Engineering a nanobody against Hirsutella EthD

The target, the ethyl tert-butyl ether degradation protein EthD from Hirsutella, had the sequence: MPAIVMITYARSPDLQFNHSHYYSTHMPLCNQKWAKYGFQSWDVVEMTEDSPYALMCVMRWTSMEAYQKAMQEEGAEIMADIKNFTNVRPVALKGTVKEQWSAGK

The starting nanobody had the sequence: QVQLVEYGGGSVQAGGYLRLSCVASGSPSSESVYGWYRQAPGKERELVASIINKIFIIYADSVKGRFTISRDNAKNTVYLQMNSLKPEDTAVYYCAAFNLPFFLEVYWGQGTQVTVSS

Modelled complex:
Amino acid sequence: MPAIVMITYARSPDLQFNHSHYYSTHMPLCNQKWAKYGFQSWDVVEMTEDSPYALMCVMRWTSMEAYQKAMQEEGAEIMADIKNFTNVRPVALKGTVKEQWSAGK
Amino acid sequence: QVQLVEYGGGSVQAGGYLRLSCVASGSPSSESVYGWYRQAPGKERELVASIINKIFIIYADSVKGRFTISRDNAKNTVYLQMNSLKPEDTAVYYCAAFNLPFFLEVYWGQGTQVTVSS
């Protein structure tokens, strides 16, 4: 069953976030390392000001097992890069897709 | 915070064996993903073996059948048994741990040298 993983970056007065590094280095690293593990797509979302999160990356995986394997095999190197763009410990919110609907398909 | 200390590195002849230990302290360590990584001079650090709980174990192709990862939860220790060692196994070996449930955070040991002479 498809999985969605949301990587969240909490809003705070002390938040530091290097968008240039995130887009030019961190996300391409994820693409490179996870391409073979059922990593299907991602969206980086700038959250509205009423959100407790400043930014969220919504990742789509073929399964929760695919995500777990990708994290187990390559995740440590990707997480080691987090300190290069933010002072926040991101939180991963994860789930399996149970129901889906799409307009225009 | 998790702190990791590696033991058991050293020099051996080809065909020999070594056992590495990674002792974890701090909390929580029982739910962490543990991995052994290695870095040879001039090369990128690579995954050697990884364990979650006692069930999910992954090996690099280059070490399958020769290396065994195991975990002693009572001692907060992860082991790497390295048999039939080859000169190409020469590297600095690192233990890493990270907590998968909520926080994306990785902890590394300082590394231990393994040298295999031909």

The site on the target comprised helical residues (W34 and much of the stretch from E65 to I82), strand residues (I7, M59, V91, A92 and K94) and the loop residues R89 and P90. Both chains are numbered sequentially, without an antibody numbering scheme. All complexes described here were modeled, and their binding outcomes are predictions rather than measurements. Each mutant was built from, and compared with, the best design so far, called the template. The first template was the starting nanobody, which could not be placed reliably on the target.

The change P101Q, in the nanobody's CDR3, was predicted to boost binding. The complex now had a defined pose, with a main-chain hydrogen bond between Q101 and target A92. Proline lacks an amide hydrogen and restricts the backbone, so its removal probably let the loop pair with the target strand. This mutant became the template.

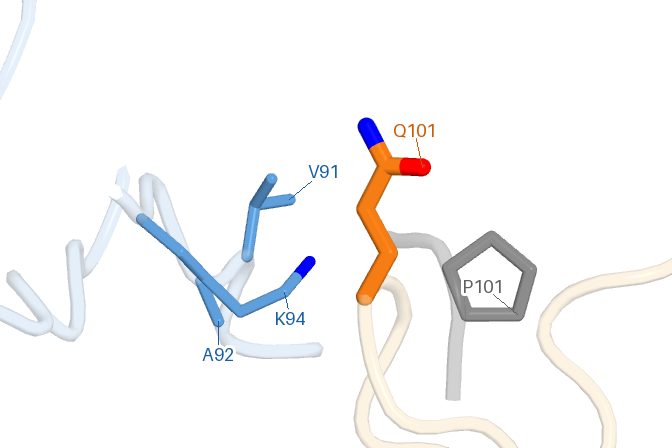
P101Q near target V91, A92 and K94, with the old side chain in gray, the new one in orange and target residues in blue. The close-ups each come from a single predicted structure, whose polar contacts are dashed; the text follows the consensus of the predictions, so the two can differ.

With F103S, also in CDR3, predicted affinity was much lower. The phenylalanine had nestled among target I7, M71, M79, I82, P90 and A92, and with serine no reliable pose remained. A small polar residue presumably left this hydrophobic pocket unfilled.

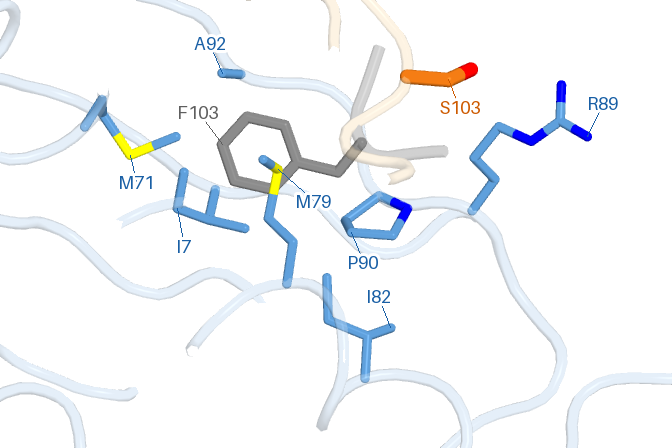
F103S with target I7, M71, M79, I82, P90 and A92.

The neighboring change F102L was predicted to be neutral. Leucine lay against target V91 as phenylalanine had, and added a main-chain hydrogen bond to A92. Elsewhere, nanobody E31 lost its salt bridge to target K94 while nanobody R45 gained one to target E77, so gains and losses may have balanced. F102 was retained.

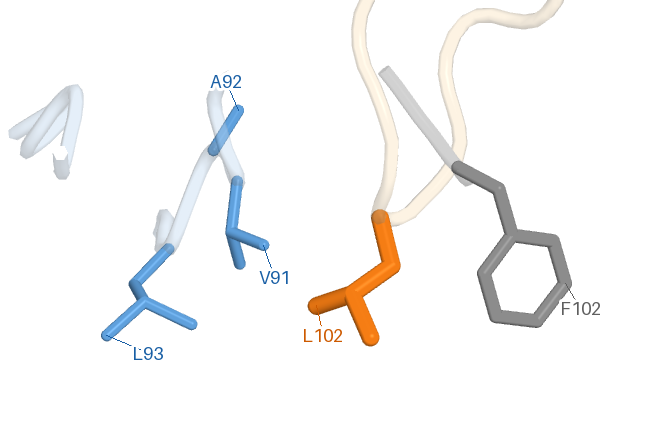
F102L near target V91, A92 and L93, with the old binder laid onto the new pose.

Combining F56N in CDR2 with F102V left predicted affinity about the same. N56 hydrogen-bonded to target Q68, against which the ring had rested, and preserved the backbone hydrogen bond to Q72. V102 only grazed target P90 and V91. Neither ring appeared essential, and the template was unchanged.

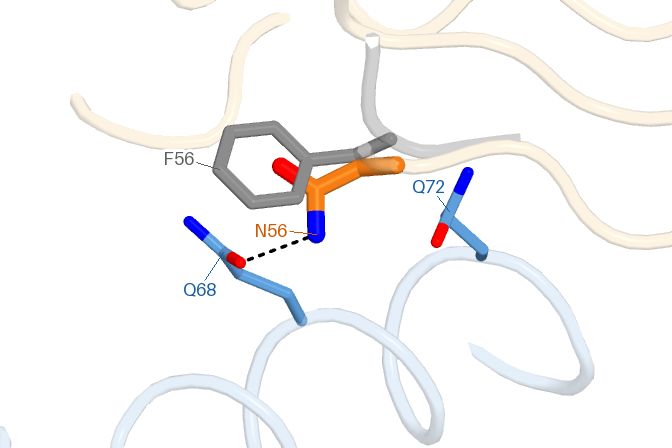
F56N with target Q68 and Q72.

I52S, in CDR2, was computed to have little effect. Isoleucine had leaned on target Q72, whereas serine hardly reached it. The pose shifted and nanobody F56 came against Q72, perhaps compensating. The change was not kept.

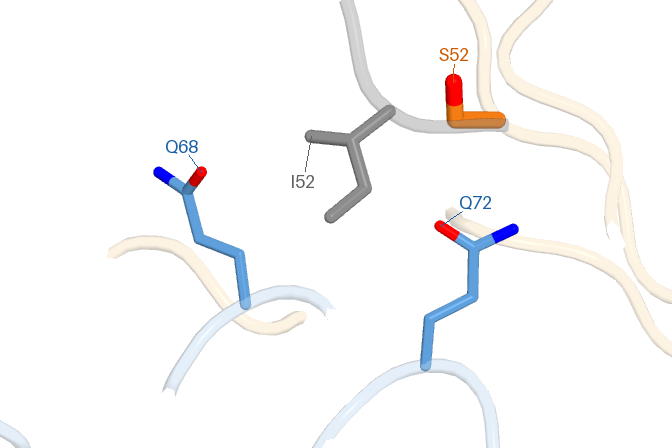
I52S with target Q68 and Q72.

At the same position, I52Q was predicted to diminish binding sharply. The model no longer settled on a pose. Since serine had been tolerated, polarity alone was an unlikely cause, and the longer side chain may have fitted poorly beside target Q72.

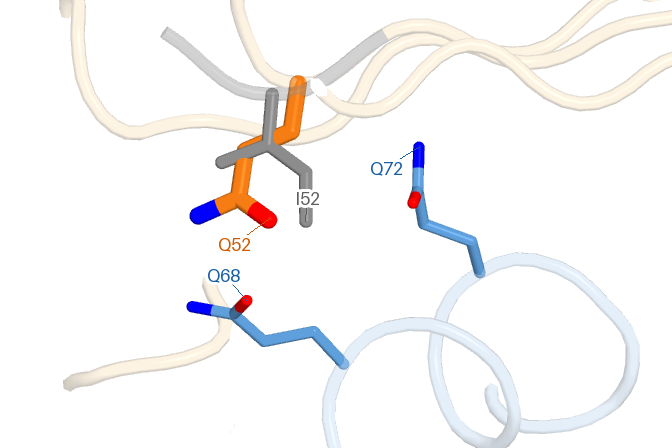
I52Q with target Q68 and Q72.

The double change I52L and F98W was computed to be unfavorable. In the template, I52 met target Q72, and F98 of CDR3 covered the helical surface at M71, G75, A76 and M79. The mutant had no dependable pose. Either the reshaped branch or the larger ring could have disturbed the fit.

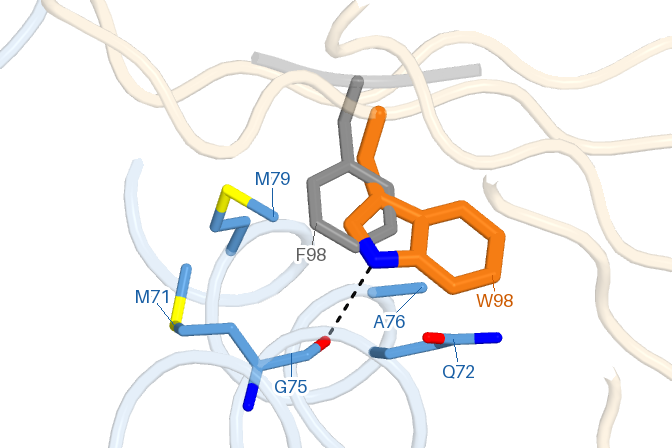
F98W with target M71, Q72, G75, A76 and M79.

N99F, in CDR3, was predicted to be strongly deleterious. Asparagine had made only marginal contact with target M79, yet its replacement left the complex poorly defined. Contacts did not explain this, although N99 may have helped to shape the loop.

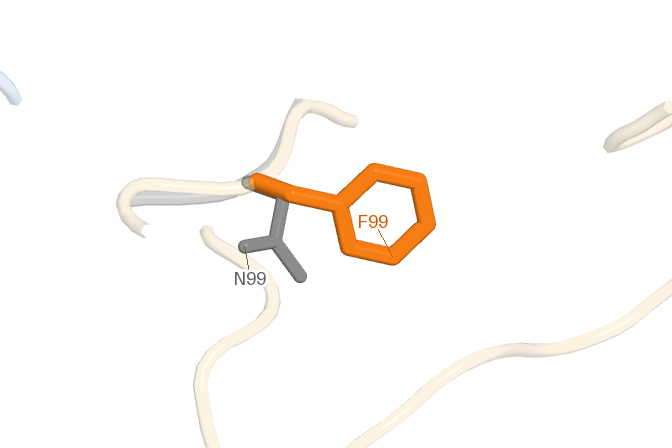
N99F, with no target residue close enough to be drawn.

Predicted affinity was higher with F103W. Tryptophan kept the pocket contacts and the main-chain hydrogen bond to target P90, reached further to W34, M59 and Y67, and hydrogen-bonded to Y67. Nanobody L100 also gained packing and a backbone hydrogen bond with Y67. The larger indole, with its ring NH, apparently suited a roomy hydrophobic pocket containing a polar partner. The mutant became the new template.

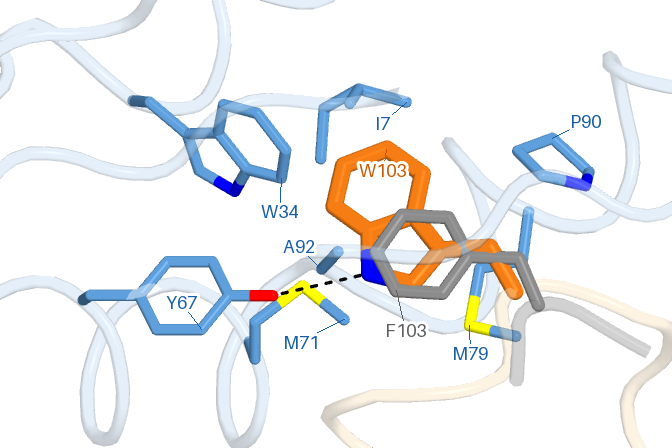
F103W with target I7, W34, Y67, M71, M79, P90 and A92.

The CDR3 change E105F was predicted to diminish binding. Glutamate had just brushed target M79, and phenylalanine did no more than brush K83, while nanobody F98 lost contact with target G75. An exposed ring with little to bury probably offered no advantage, and E105 stayed.

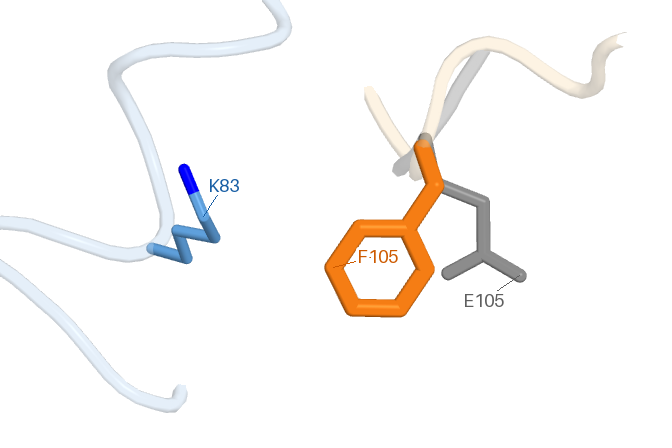
E105F with target K83.

Y107D, at the end of CDR3, was computed to be unfavorable. Neither residue made a persistent contact with the target, so the interface gave no explanation. The tyrosine may have supported the nanobody's own structure.

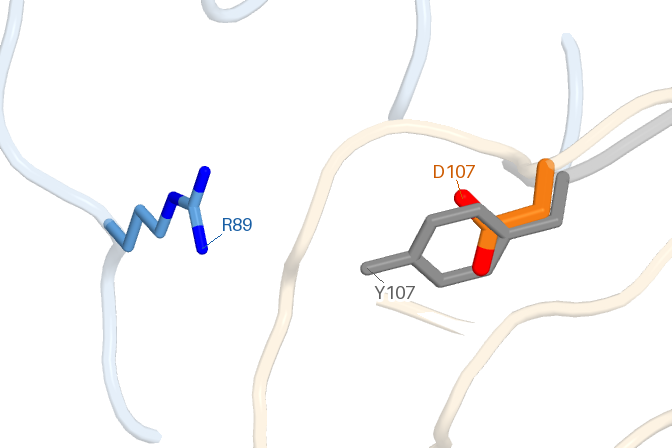
Y107D with target R89.

For the CDR2 change S50R, predicted affinity was far lower. Serine had sat against target Q72 and hydrogen-bonded to it, but the arginine mutant could not be positioned with confidence. There was probably no room for a long, charged side chain so near the helix.

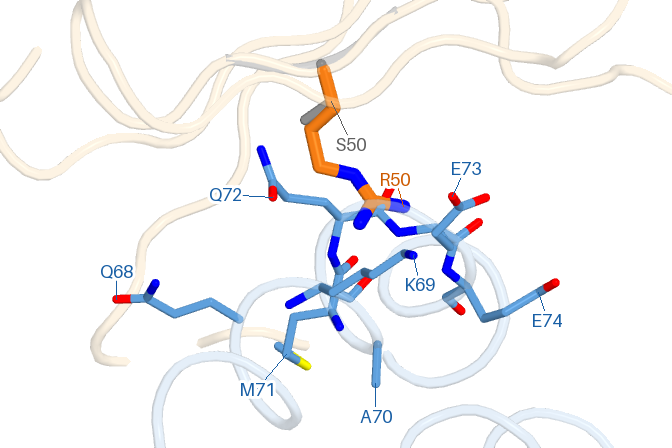
S50R near target Q68 through E74, with the mutant laid onto the earlier design's pose.

S50E together with I52L was predicted to be highly deleterious. Both original residues had touched target Q72, and again no clear pose emerged. The result was consistent with crowding at position 50, but I52L was never examined alone and could have contributed.

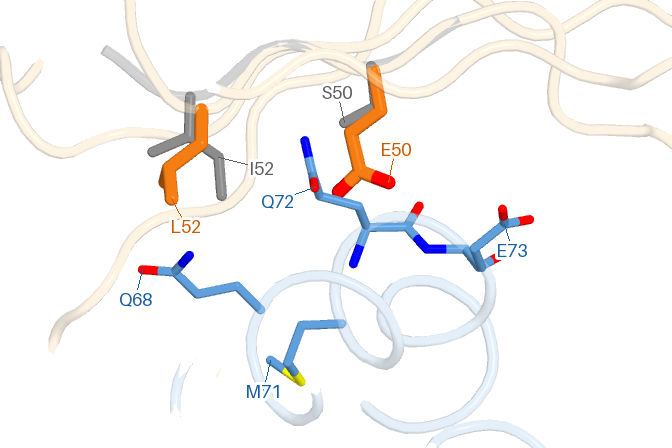
S50E and I52L near target Q68, M71, Q72 and E73, with the mutant laid onto the earlier design's pose.

F98L was predicted to lower affinity. Leucine still touched target G75, A76 and M79 but fell short of M71. Its branched shape may have matched the helix less well than the flat ring, and the change was discarded.

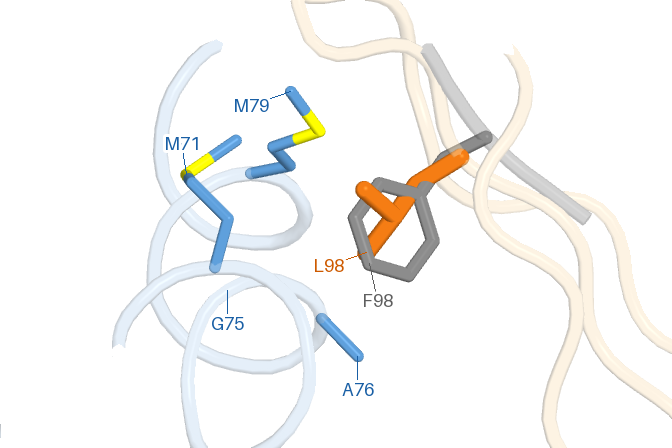
F98L with target M71, G75, A76 and M79.

The change W103M was computed to be unfavorable. Methionine kept the main-chain bond to target P90 but lost W34, M59, Y67, M71 and I82, and nanobody L100 also parted from Y67. Together with the serine and phenylalanine results, this suggested that the pocket rewarded aromatic bulk as well as hydrophobicity.

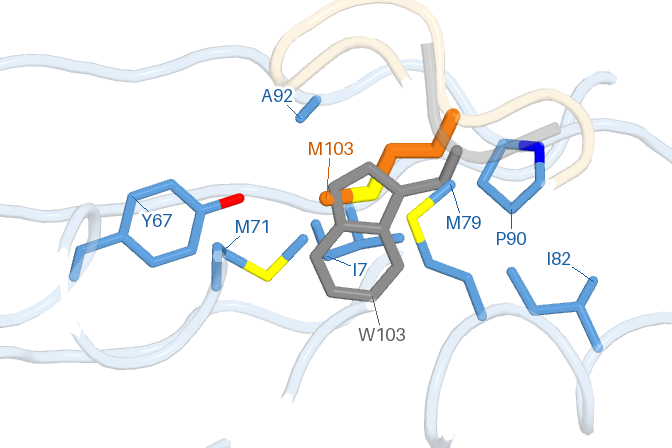
W103M with target I7, Y67, M71, M79, I82, P90 and A92.

F56M was predicted to be beneficial. In this template, F56 contributed only its backbone hydrogen bond to target Q72. Methionine kept that bond and also lay along target E65, Q68 and K69, plausibly because a flexible chain could follow the aliphatic parts of these polar residues. The mutant was adopted as the template.

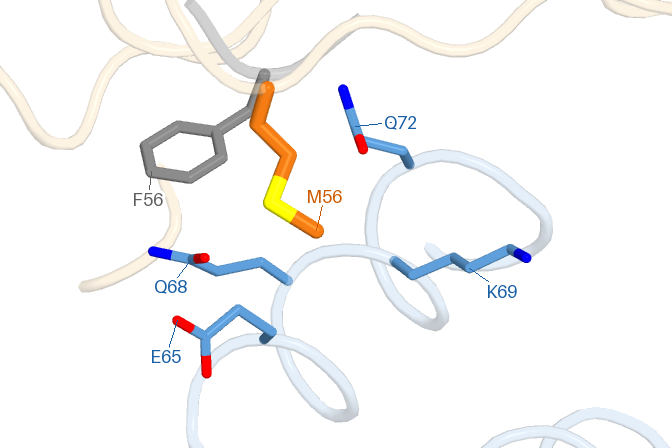
F56M with target E65, Q68, K69 and Q72.

The paired CDR3 changes F98M and L104D were computed to be favorable. Where F98 had touched target M71 and M79, M98 touched G75, A76 and M79. D104 stayed against target R89, as leucine had, and added a salt bridge to it. Nanobody V106 also gained contact with target M79. Charge pairing may have helped, but the contributions of the two changes could not be separated. Both entered the template.

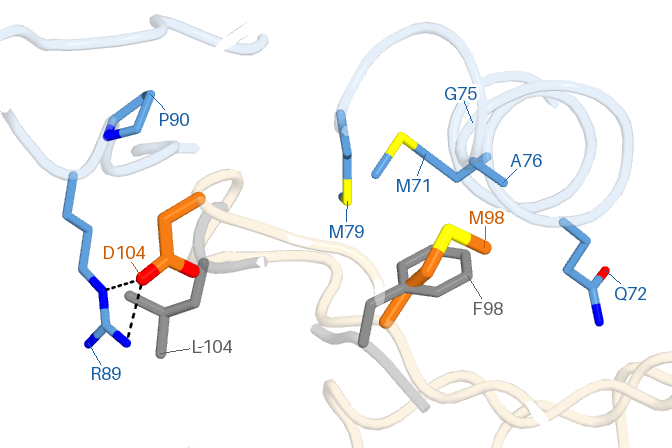
F98M and L104D with target M71, Q72, G75, A76, M79, R89 and P90.

D104W was predicted to boost binding. Tryptophan gave up the salt bridge but remained against target R89 and hydrogen-bonded to the backbone of P90, while nanobody W103 regained target I82 and lost M59. An indole can stack on arginine, which may have been worth more than an exposed ion pair. This mutant became the template.

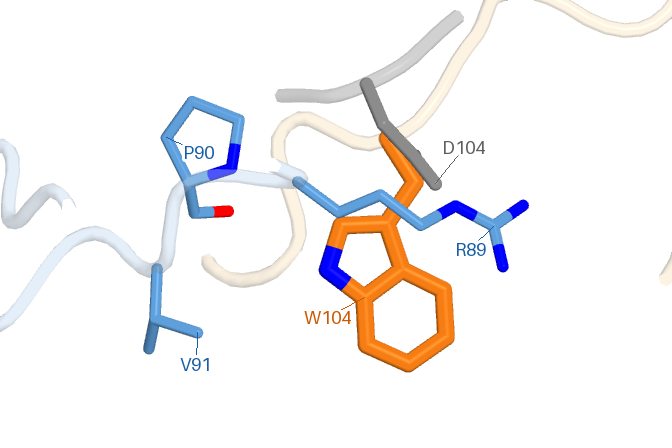
D104W with target R89, P90 and V91.

With M56T, predicted affinity was essentially unchanged. Threonine kept the backbone bond to target Q72 but lost the contacts with E65, Q68 and K69. That packing was therefore unlikely to be the whole reason for methionine's earlier advantage over phenylalanine. M56 was retained.

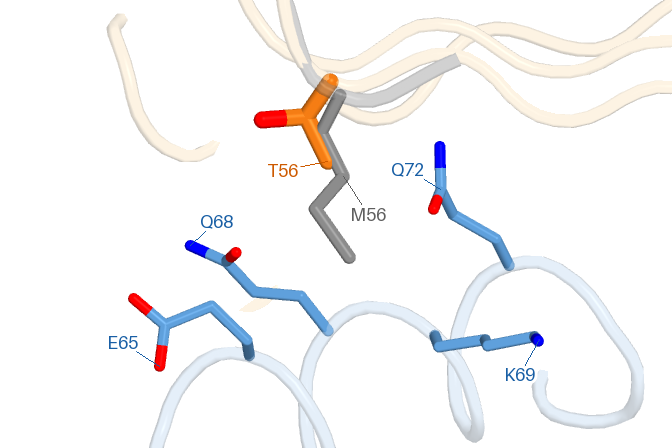
M56T with target E65, Q68, K69 and Q72.

The best design carried F56M, F98M, P101Q, F103W and L104W (by way of aspartate). It had a confidently modeled interface and was predicted to bind far better than the starting nanobody.

Its sequence was: QVQLVEYGGGSVQAGGYLRLSCVASGSPSSESVYGWYRQAPGKERELVASIINKIMIIYADSVKGRFTISRDNAKNTVYLQMNSLKPEDTAVYYCAAMNLQFWWEVYWGQGTQVTVSS

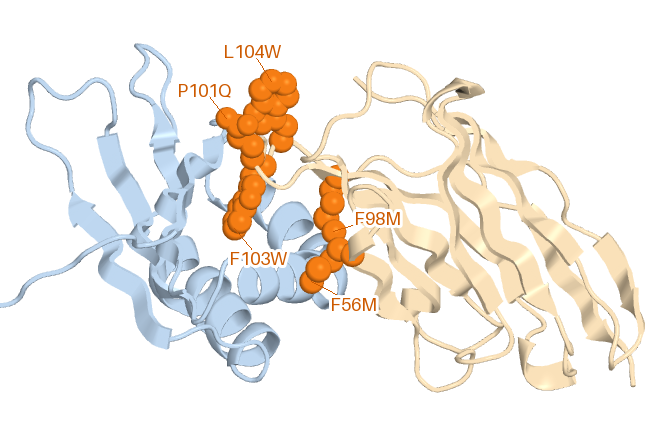
The whole final complex, with the target in pale blue, the nanobody in pale orange and side chains that differ from the start as orange spheres.

For this target, the predictions favored an interface centered on CDR3. Tryptophan was preferred at nanobody position 103, filling the pocket lined by target I7, W34, Y67, M71, I82, P90 and A92, and at 104, beside R89. Glutamine at 101 allowed backbone pairing with target A92, while 102 accepted a smaller hydrophobic residue against V91. Position 98 suited phenylalanine or, alongside a change at 104, methionine against target G75 and M79. In CDR2, which gathered around target Q72, the predictions favored a small serine at 50, isoleucine or serine at 52, and methionine or threonine at 56.

The predictions argued against proline at nanobody position 101, smaller residues at 103, leucine at 98, long charged residues at 50 and glutamine at 52. They also disfavored phenylalanine at 99 or 105 and aspartate at 107, although those positions had little or no contact with the target.